The target is a stress responsive alpha-beta barrel domain protein from Bacillota.

Target sequence: MIQHIVMFKFKESANGKTKAENLREAKEKMMALKDQIPEIQEMEVHFAAEGAAPTNYDYILVSKFNNMEELAIYQKHPAHVAFGKFVTELREPDGRACMDYVL

Starting nanobody sequence: EVQLVESGGGVVQPGGSLRLSCAASGFAVSKNVMYWYRQAAGIERELIAHIGRKNIPWYVDSVKGRFTISRDNSENTMYLQMNSLRAEDTGLYYCAALIVESEDGIYDAELYWGQGTLVTVSS

The two are predicted to dock like this:
């Protein structure tokens, strides 16, 4: 199993919406991929806790894949690519961190 | 060499049916995610259906219930059965495949396209 972790730092506002509105929309779109892309074994999205340091990331994806081949299928899937373009408008330019590790 | 060849397009009346084929070579249809796209004049290509290695189909809402994606692994061919066709279904239909490659233990994937087959729905 591969654990795929992604964190985003969102802009305070983007596309005429607040950070909170953009976080909710991004979570909704991400969770919809779980129903569309069967390579996704598990997927959770969470927001920063109330009271967390304001310089911390705002959004975390916690997901699992069977192997690196299926992770590559997910990452290059057109629906995920479309999500990636969407979230790039919402996050800080240097506001993405990613780690993949073996479970 | 990866190749995708669409066929089965043509002219049909509203309410009619067509079956599109996508013959694949250089890879196995059963081991890759296969896609159907369509492109109406003046519009970007639209992803309308896909089927992956787990044989679970997905459809965009506008075709759900009217179109059926399937594949025949023995012929290495994907199909799109299109029923209850409407004028708005007119367009160029493309098949595509997401092919996974591994080099030095690093996985990547790339989308390959056919040339398209034209579907015209008109009275």
């Amino acid at each position: 199993m591969i654990q795929h972790i992604v964190m985003f730092k969102f802009k305070e506002s983007a596309n005429g919406k607040t950070k909170a509105e953009n976080l909710r929309e991004a979570k909704e779109k991400m969770m919809a991929l779980k129903d569309q892309i069967p390579e996704i074994q598990e997927m959770e999205v969470h927001f920063a806790a109330e009271g967390a340091a304001p310089t911390n990331y705002d959004y975390i994806l916690v997901s699992k894949f069977n192997n690196m081949e299926e992770l590559a299928i997910y990452q290059k899937h057109p629906a995920h690519v479309a999500f990636g373009k969407f979230v790039t408008e919402l996050r800080e330019p240097d506001g993405r961190a990613c780690m993949d590790y073996v479970l | 060499e990866v190749q995708l060849v669409e066929s089965g397009g043509g002219v049909v009346q509203p309410g009619g049916s067509l079956r599109l084929s996508c013959a694949a070579s250089g890879f196995a249809v059963s081991k890759n995610v296969m896609y159907w796209y369509r492109q109406a004049a003046g519009i970007e290509r639209e992803l309308i259906a896909h089927i992956g290695r787990k044989n679970i189909p997905w459809y965009v809402d506008s075709v759900k219930g009217r179109f059926t994606i399937s594949r025949d692994n023995s012929e290495n061919t994907m199909y799109l059965q299109m029923n209850s066709l409407r004028a708005e279904d007119t367009g160029l239909y493309y098949c595509a495949a997401l092919i996974v490659e591994s080099e030095d233990g690093i996985y990547d994937a790339e989308l390959y396209w056919g040339q398209g087959t034209l579907v015209t729905v008109s009275s």

All structures and effects described here are computed predictions of the binding interface, not measurements.

Q: What does Y107->D, in CDR3 of the starting nanobody, do to the complex?

A: It is predicted to destabilize the complex greatly. Y107 rests against M68 and E69 on a target helix, whereas the aspartate design has no reliable modelled pose. Aspartate gives up the ring and would put a negative charge near the target's E69, and both changes probably hurt. The starting sequence remains the working design.

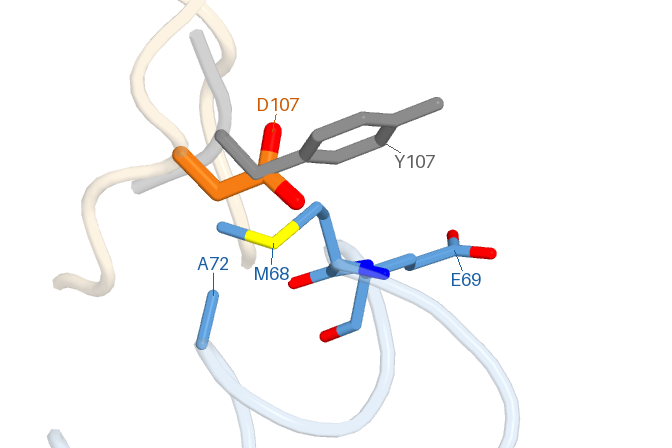
Y107->D laid onto the earlier pose, with the old side chain in gray, the new one in orange and target residues M68, E69 and A72 in blue. In every panel, a dashed line is a polar contact in that particular model; only those that persist from model to model count as bonds in the text.

Q: How does a design with Y35->W in CDR1 and K54->N in CDR2 compare?

A: Predicted binding is much weaker. In the working design, Y35 lies against the target's H77 and P78, while K54 touches the target's P38 and hydrogen bonds to its backbone. The model cannot place the double mutant with confidence. Tryptophan may be too bulky or asparagine too short, but their effects cannot be separated, and neither is kept.

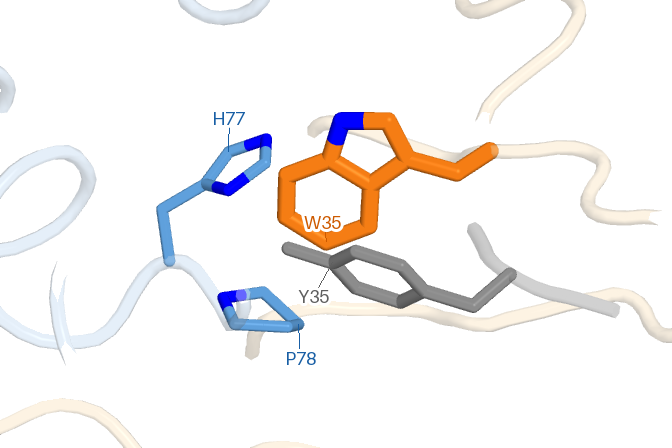
Y35->W beside target residues H77 and P78.

Q: What happens with Y107->N in CDR3?

A: This design is far less likely to bind, by the model, and is set aside. The tyrosine's packing against target M68 and E69 gives way to an uncertain pose. Asparagine is neutral, so charge repulsion alone cannot explain the results at this position. Loss of the broad aromatic surface is the likelier common cause.

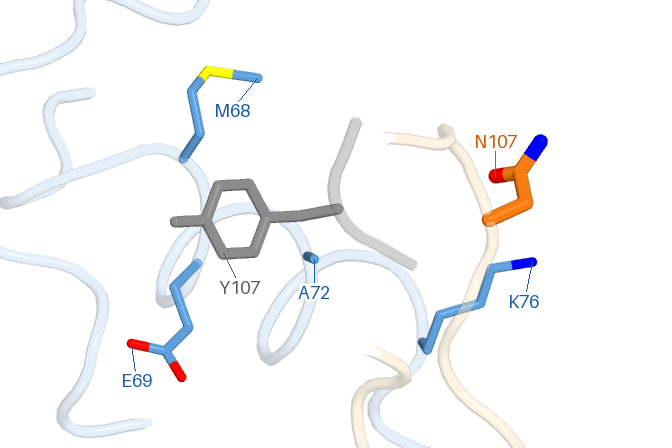
Y107->N overlaid on the earlier pose, with target residues M68, E69, A72 and K76.

Q: And Y107->W, at the same position?

A: The mutation is computed to be favorable. Tryptophan meets the same target residues as tyrosine, M68 and E69. Its larger ring system plausibly covers more of the methionine and of the glutamate's nonpolar stem. W107 joins the working design.

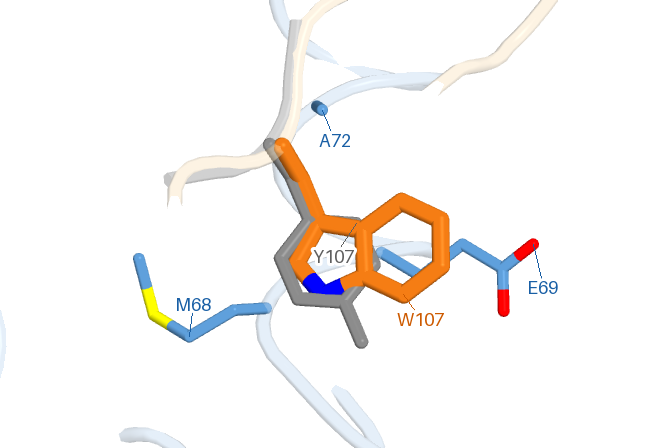
Y107->W next to target residues M68, E69 and A72.

Q: How does the working design respond to W58->N in CDR2?

A: Its predicted binding becomes far weaker. W58 lies against the target's Q36, and with asparagine the model finds no convincing arrangement of the two proteins. A flat indole can shelter a glutamine side chain in a way that a small amide probably cannot. W58 stays.

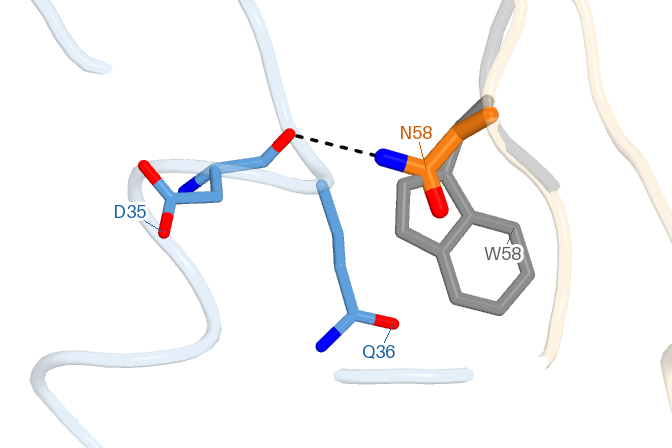
W58->N with target residues D35 and Q36.

Q: What is the effect of Y35->N in CDR1 together with L111->Q in CDR3?

A: The pair is predicted to destabilize the complex and is dropped. Y35 touches the target's H77 and P78, and L111 also touches P78, but neither polar replacement holds a lasting contact. Elsewhere, the binder's V33 now meets target I73, and its L47 and H50 meet P78. H50 also loses its packing with target Q36 and its hydrogen bonds to Q36 and H77. The new contacts apparently fail to make up for these losses.

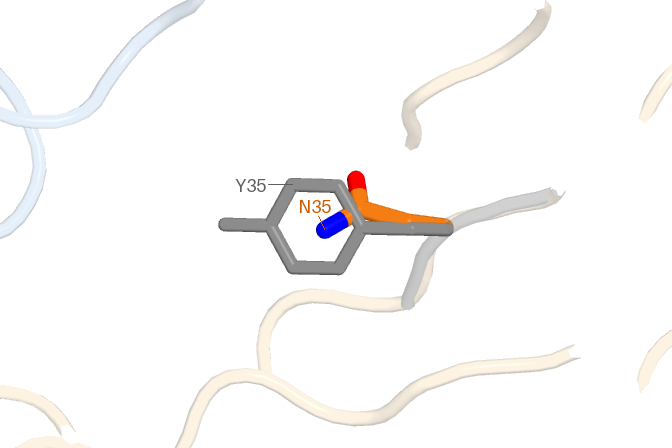
Y35->N with the old binder laid onto the new pose and no target residue near enough to draw.

Q: What follows from combining I56->V in CDR2 with W107->R in CDR3?

A: The combination is computed to be highly unfavorable, so neither mutation carries forward. I56 only grazes the target's P38, while W107 covers its M68 and E69. Arginine might seem a good partner for that glutamate, yet no dependable pose emerges. Losing the ring fits the earlier results at 107, although the valine may contribute too.

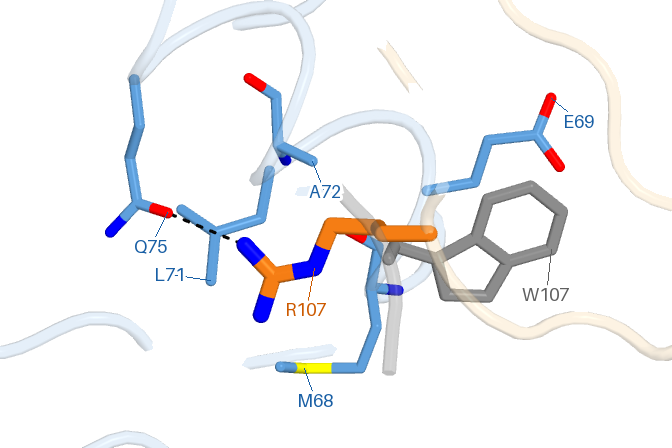
W107->R among target residues M68, E69, L71, A72 and Q75.

Q: How does L98->P in CDR3 fare?

A: By the model, binding becomes much less likely. L98 sits against I73 and K76 on the target helix, and the proline design cannot be placed reliably. Proline has less reach and no backbone NH, so it may both remove packing and distort the base of CDR3. The leucine is retained.

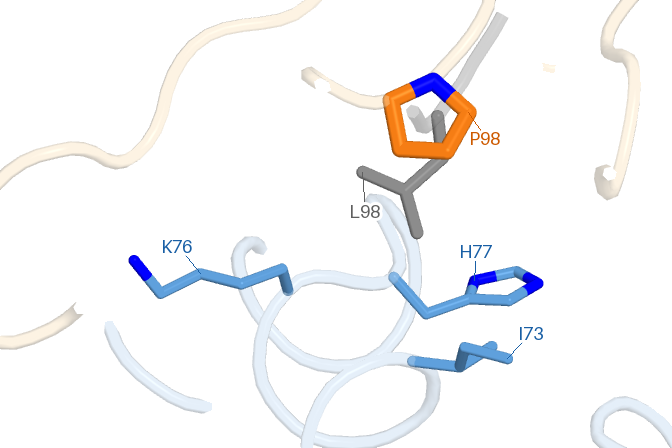
L98->P superimposed on the earlier pose, with target residues I73, K76 and H77.

Q: What about Y35->H in CDR1 with W58->M in CDR2?

A: Together they are predicted to destabilize the complex severely. Y35 normally contacts the target's H77 and P78, and W58 its Q36, but with both replaced the binding geometry is unresolved. A smaller ring and a flexible chain presumably offer less packing surface, though the cost of each is unknown. The working design is unchanged.

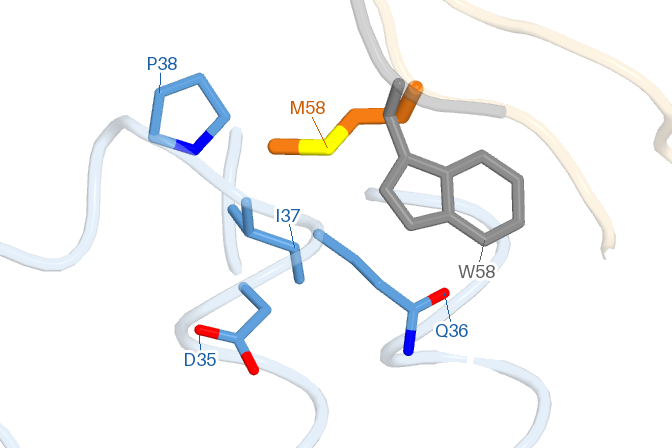
W58->M near target residues D35, Q36, I37 and P38.

Q: What does K54->R in CDR2 change?

A: Predicted binding is stronger. In the current working design, K54 forms a salt bridge with the target's E70, while arginine pairs with both E39 and E70. Its broad guanidinium group seems suited to spanning the two carboxylates, one in a loop and one in a helix. The binder's H50 loses its hydrogen bond to target H77, but R54 is carried forward alongside W107.

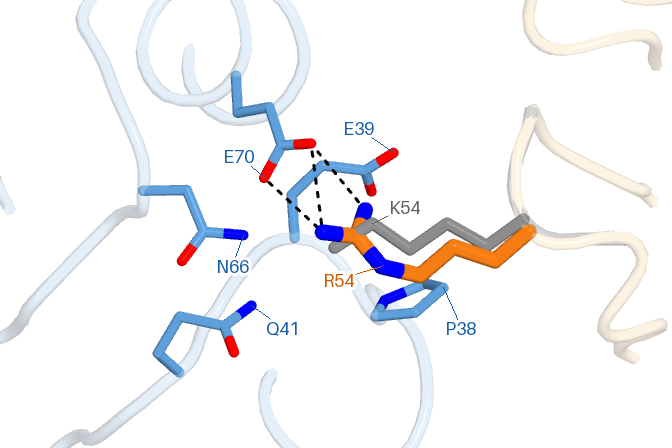
K54->R with target residues P38, E39, Q41, N66 and E70.

Q: Where does H50->S in CDR2 leave the design?

A: It is about as likely to bind as before, by the model. H50 hydrogen bonds to the target's Q36 and leans on Q36 and H77, whereas serine makes no consistent contact. The contacts do not explain why this costs so little, and they may simply add little net stability. The working design keeps H50.

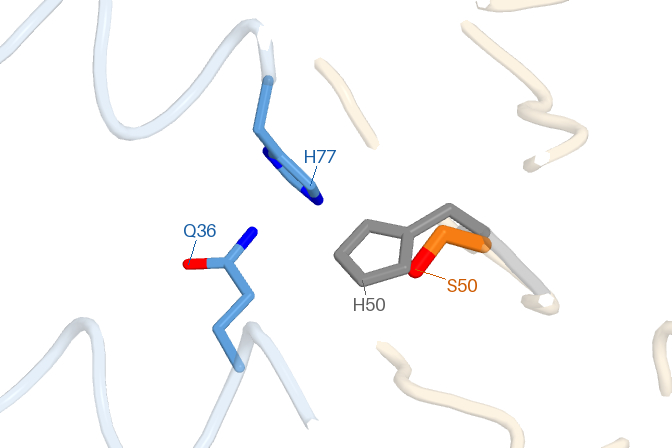
H50->S beside target residues Q36 and H77.

Q: How do I56->T in CDR2 and W107->Y in CDR3 perform together?

A: They are computed to be unfavorable and are not adopted. I56 now rests on the target's P38, a contact that threonine does not sustain. Tyrosine still meets target M68 and E69, and the binder's H50 regains its hydrogen bond to target H77. The earlier comparison of tyrosine with tryptophan suggests that the smaller ring explains some of the loss, leaving the threonine's share uncertain.

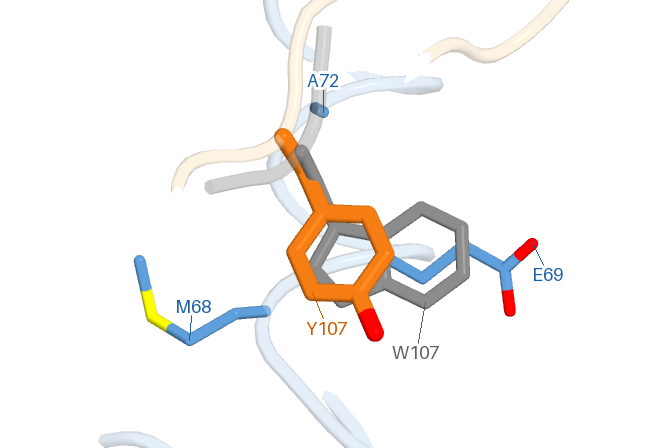
W107->Y with target residues M68, E69 and A72.

Q: What results from V33->T in CDR1 plus R54->H in CDR2?

A: The two are predicted to stabilize the complex. Binder residue 33 stays peripheral, brushing target I73 and H77 as valine, and E39 and I73 as threonine. At 54, arginine's salt bridges to target E39 and E70 give way to a histidine that fits against P38 and E39 and hydrogen bonds to E70. The binder's R53 gains a salt bridge to E70, and its H50 recovers the hydrogen bond to H77. This sharing of packing and charge pairing between neighbors may explain the gain, but neither mutation is tested alone. Both enter the working design.

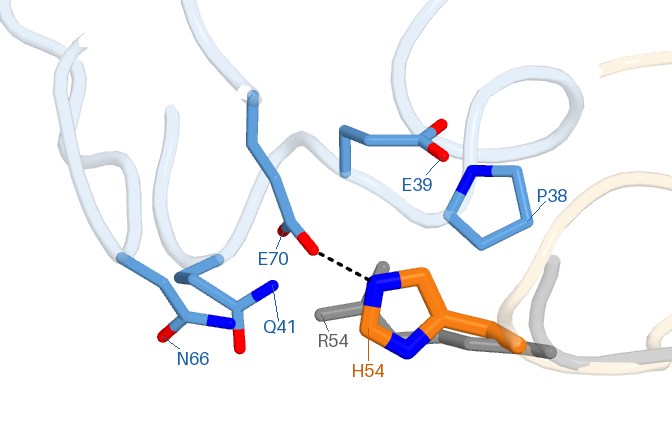
R54->H among target residues P38, E39, Q41, N66 and E70.

Q: How does R53->F in CDR2 affect the complex?

A: Predicted binding weakens sharply. R53 lies along the target's E69 and I73 and forms salt bridges with E69 and E70, while the phenylalanine design has no trustworthy pose. A nonpolar ring could suit the isoleucine but cannot pair with the glutamates, which suggests that charge matters here. R53 remains.

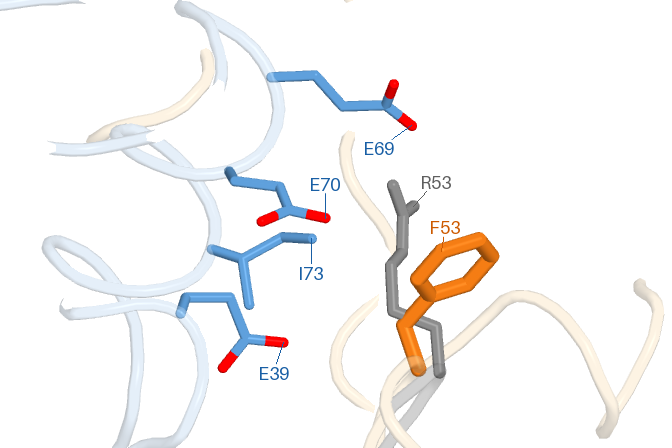
R53->F laid onto the earlier pose, with target residues E39, E69, E70 and I73.

Q: What happens when I56->L in CDR2 accompanies L98->Y in CDR3?

A: The model finds this design much less likely to bind, and it is discarded. I56 contacts the target's P38 and L98 its I73 and K76, but the mutant settles into no clear position. Tyrosine may crowd the helix, or leucine's different branching may fit P38 poorly, and the pair does not distinguish these possibilities.

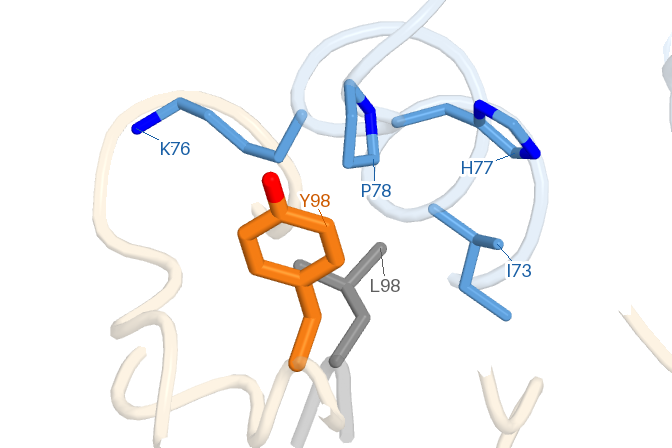
L98->Y overlaid on the earlier pose, with target residues I73, K76, H77 and P78.

Q: What is the effect of H50->Y in CDR2?

A: It is computed to be unfavorable, so histidine stays. H50 both touches and hydrogen bonds to the target's Q36 and H77. Tyrosine keeps the packing with H77 but hydrogen bonds only to the backbone of Q36. Since serine is tolerated in an earlier design without stable contacts, the difficulty may be accommodating the larger ring more than losing hydrogen bonds.

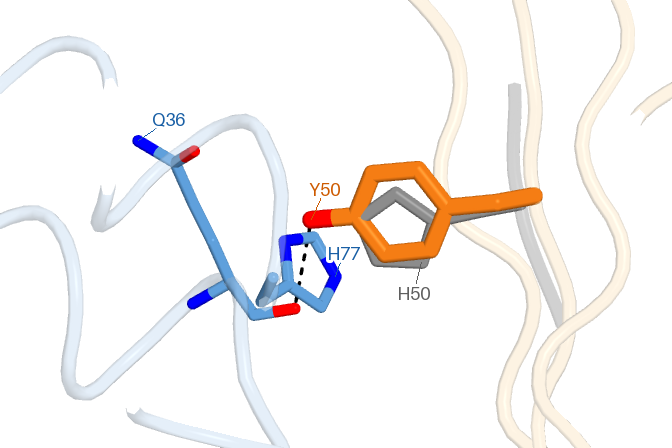
H50->Y next to target residues Q36 and H77.

The best design overall carries V33->T, K54->H and Y107->W. Its predicted binding is much stronger than that of the starting nanobody, and its interface is modelled with confidence.

Final sequence: EVQLVESGGGVVQPGGSLRLSCAASGFAVSKNTMYWYRQAAGIERELIAHIGRHNIPWYVDSVKGRFTISRDNSENTMYLQMNSLRAEDTGLYYCAALIVESEDGIWDAELYWGQGTLVTVSS

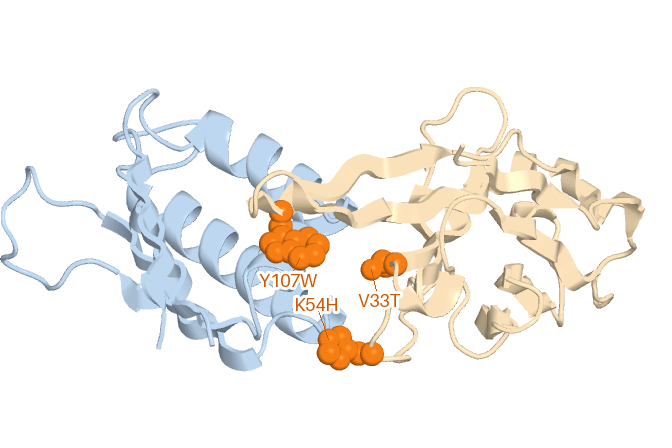
The whole final complex, with the target in pale blue, the binder in pale orange and side chains that differ from the start as orange spheres.

For this target, the predictions favor a large aromatic at binder position 107 against target M68 and E69, with tryptophan ahead of tyrosine. They also favor W58 against target Q36, L98 against target I73 and K76, and a positive R53 beside target E69 and E70. Position 54 suits a side chain that engages both E39 and E70 on the target: arginine improves on lysine, and histidine does better still when accompanied by T33.

Around the target's P78, the favored designs retain Y35 and L111, and at its P38 they retain I56, though these binder residues are changed only in double mutants. The binder's Y37, V100 and A109 add packing and its D108 pairs with target K76, but none is varied. Position 50 accepts histidine or serine more readily than tyrosine. The predictions argue most clearly against small polar residues at 58 or 107, proline at 98, and exchanging the charge at 53 for a nonpolar ring.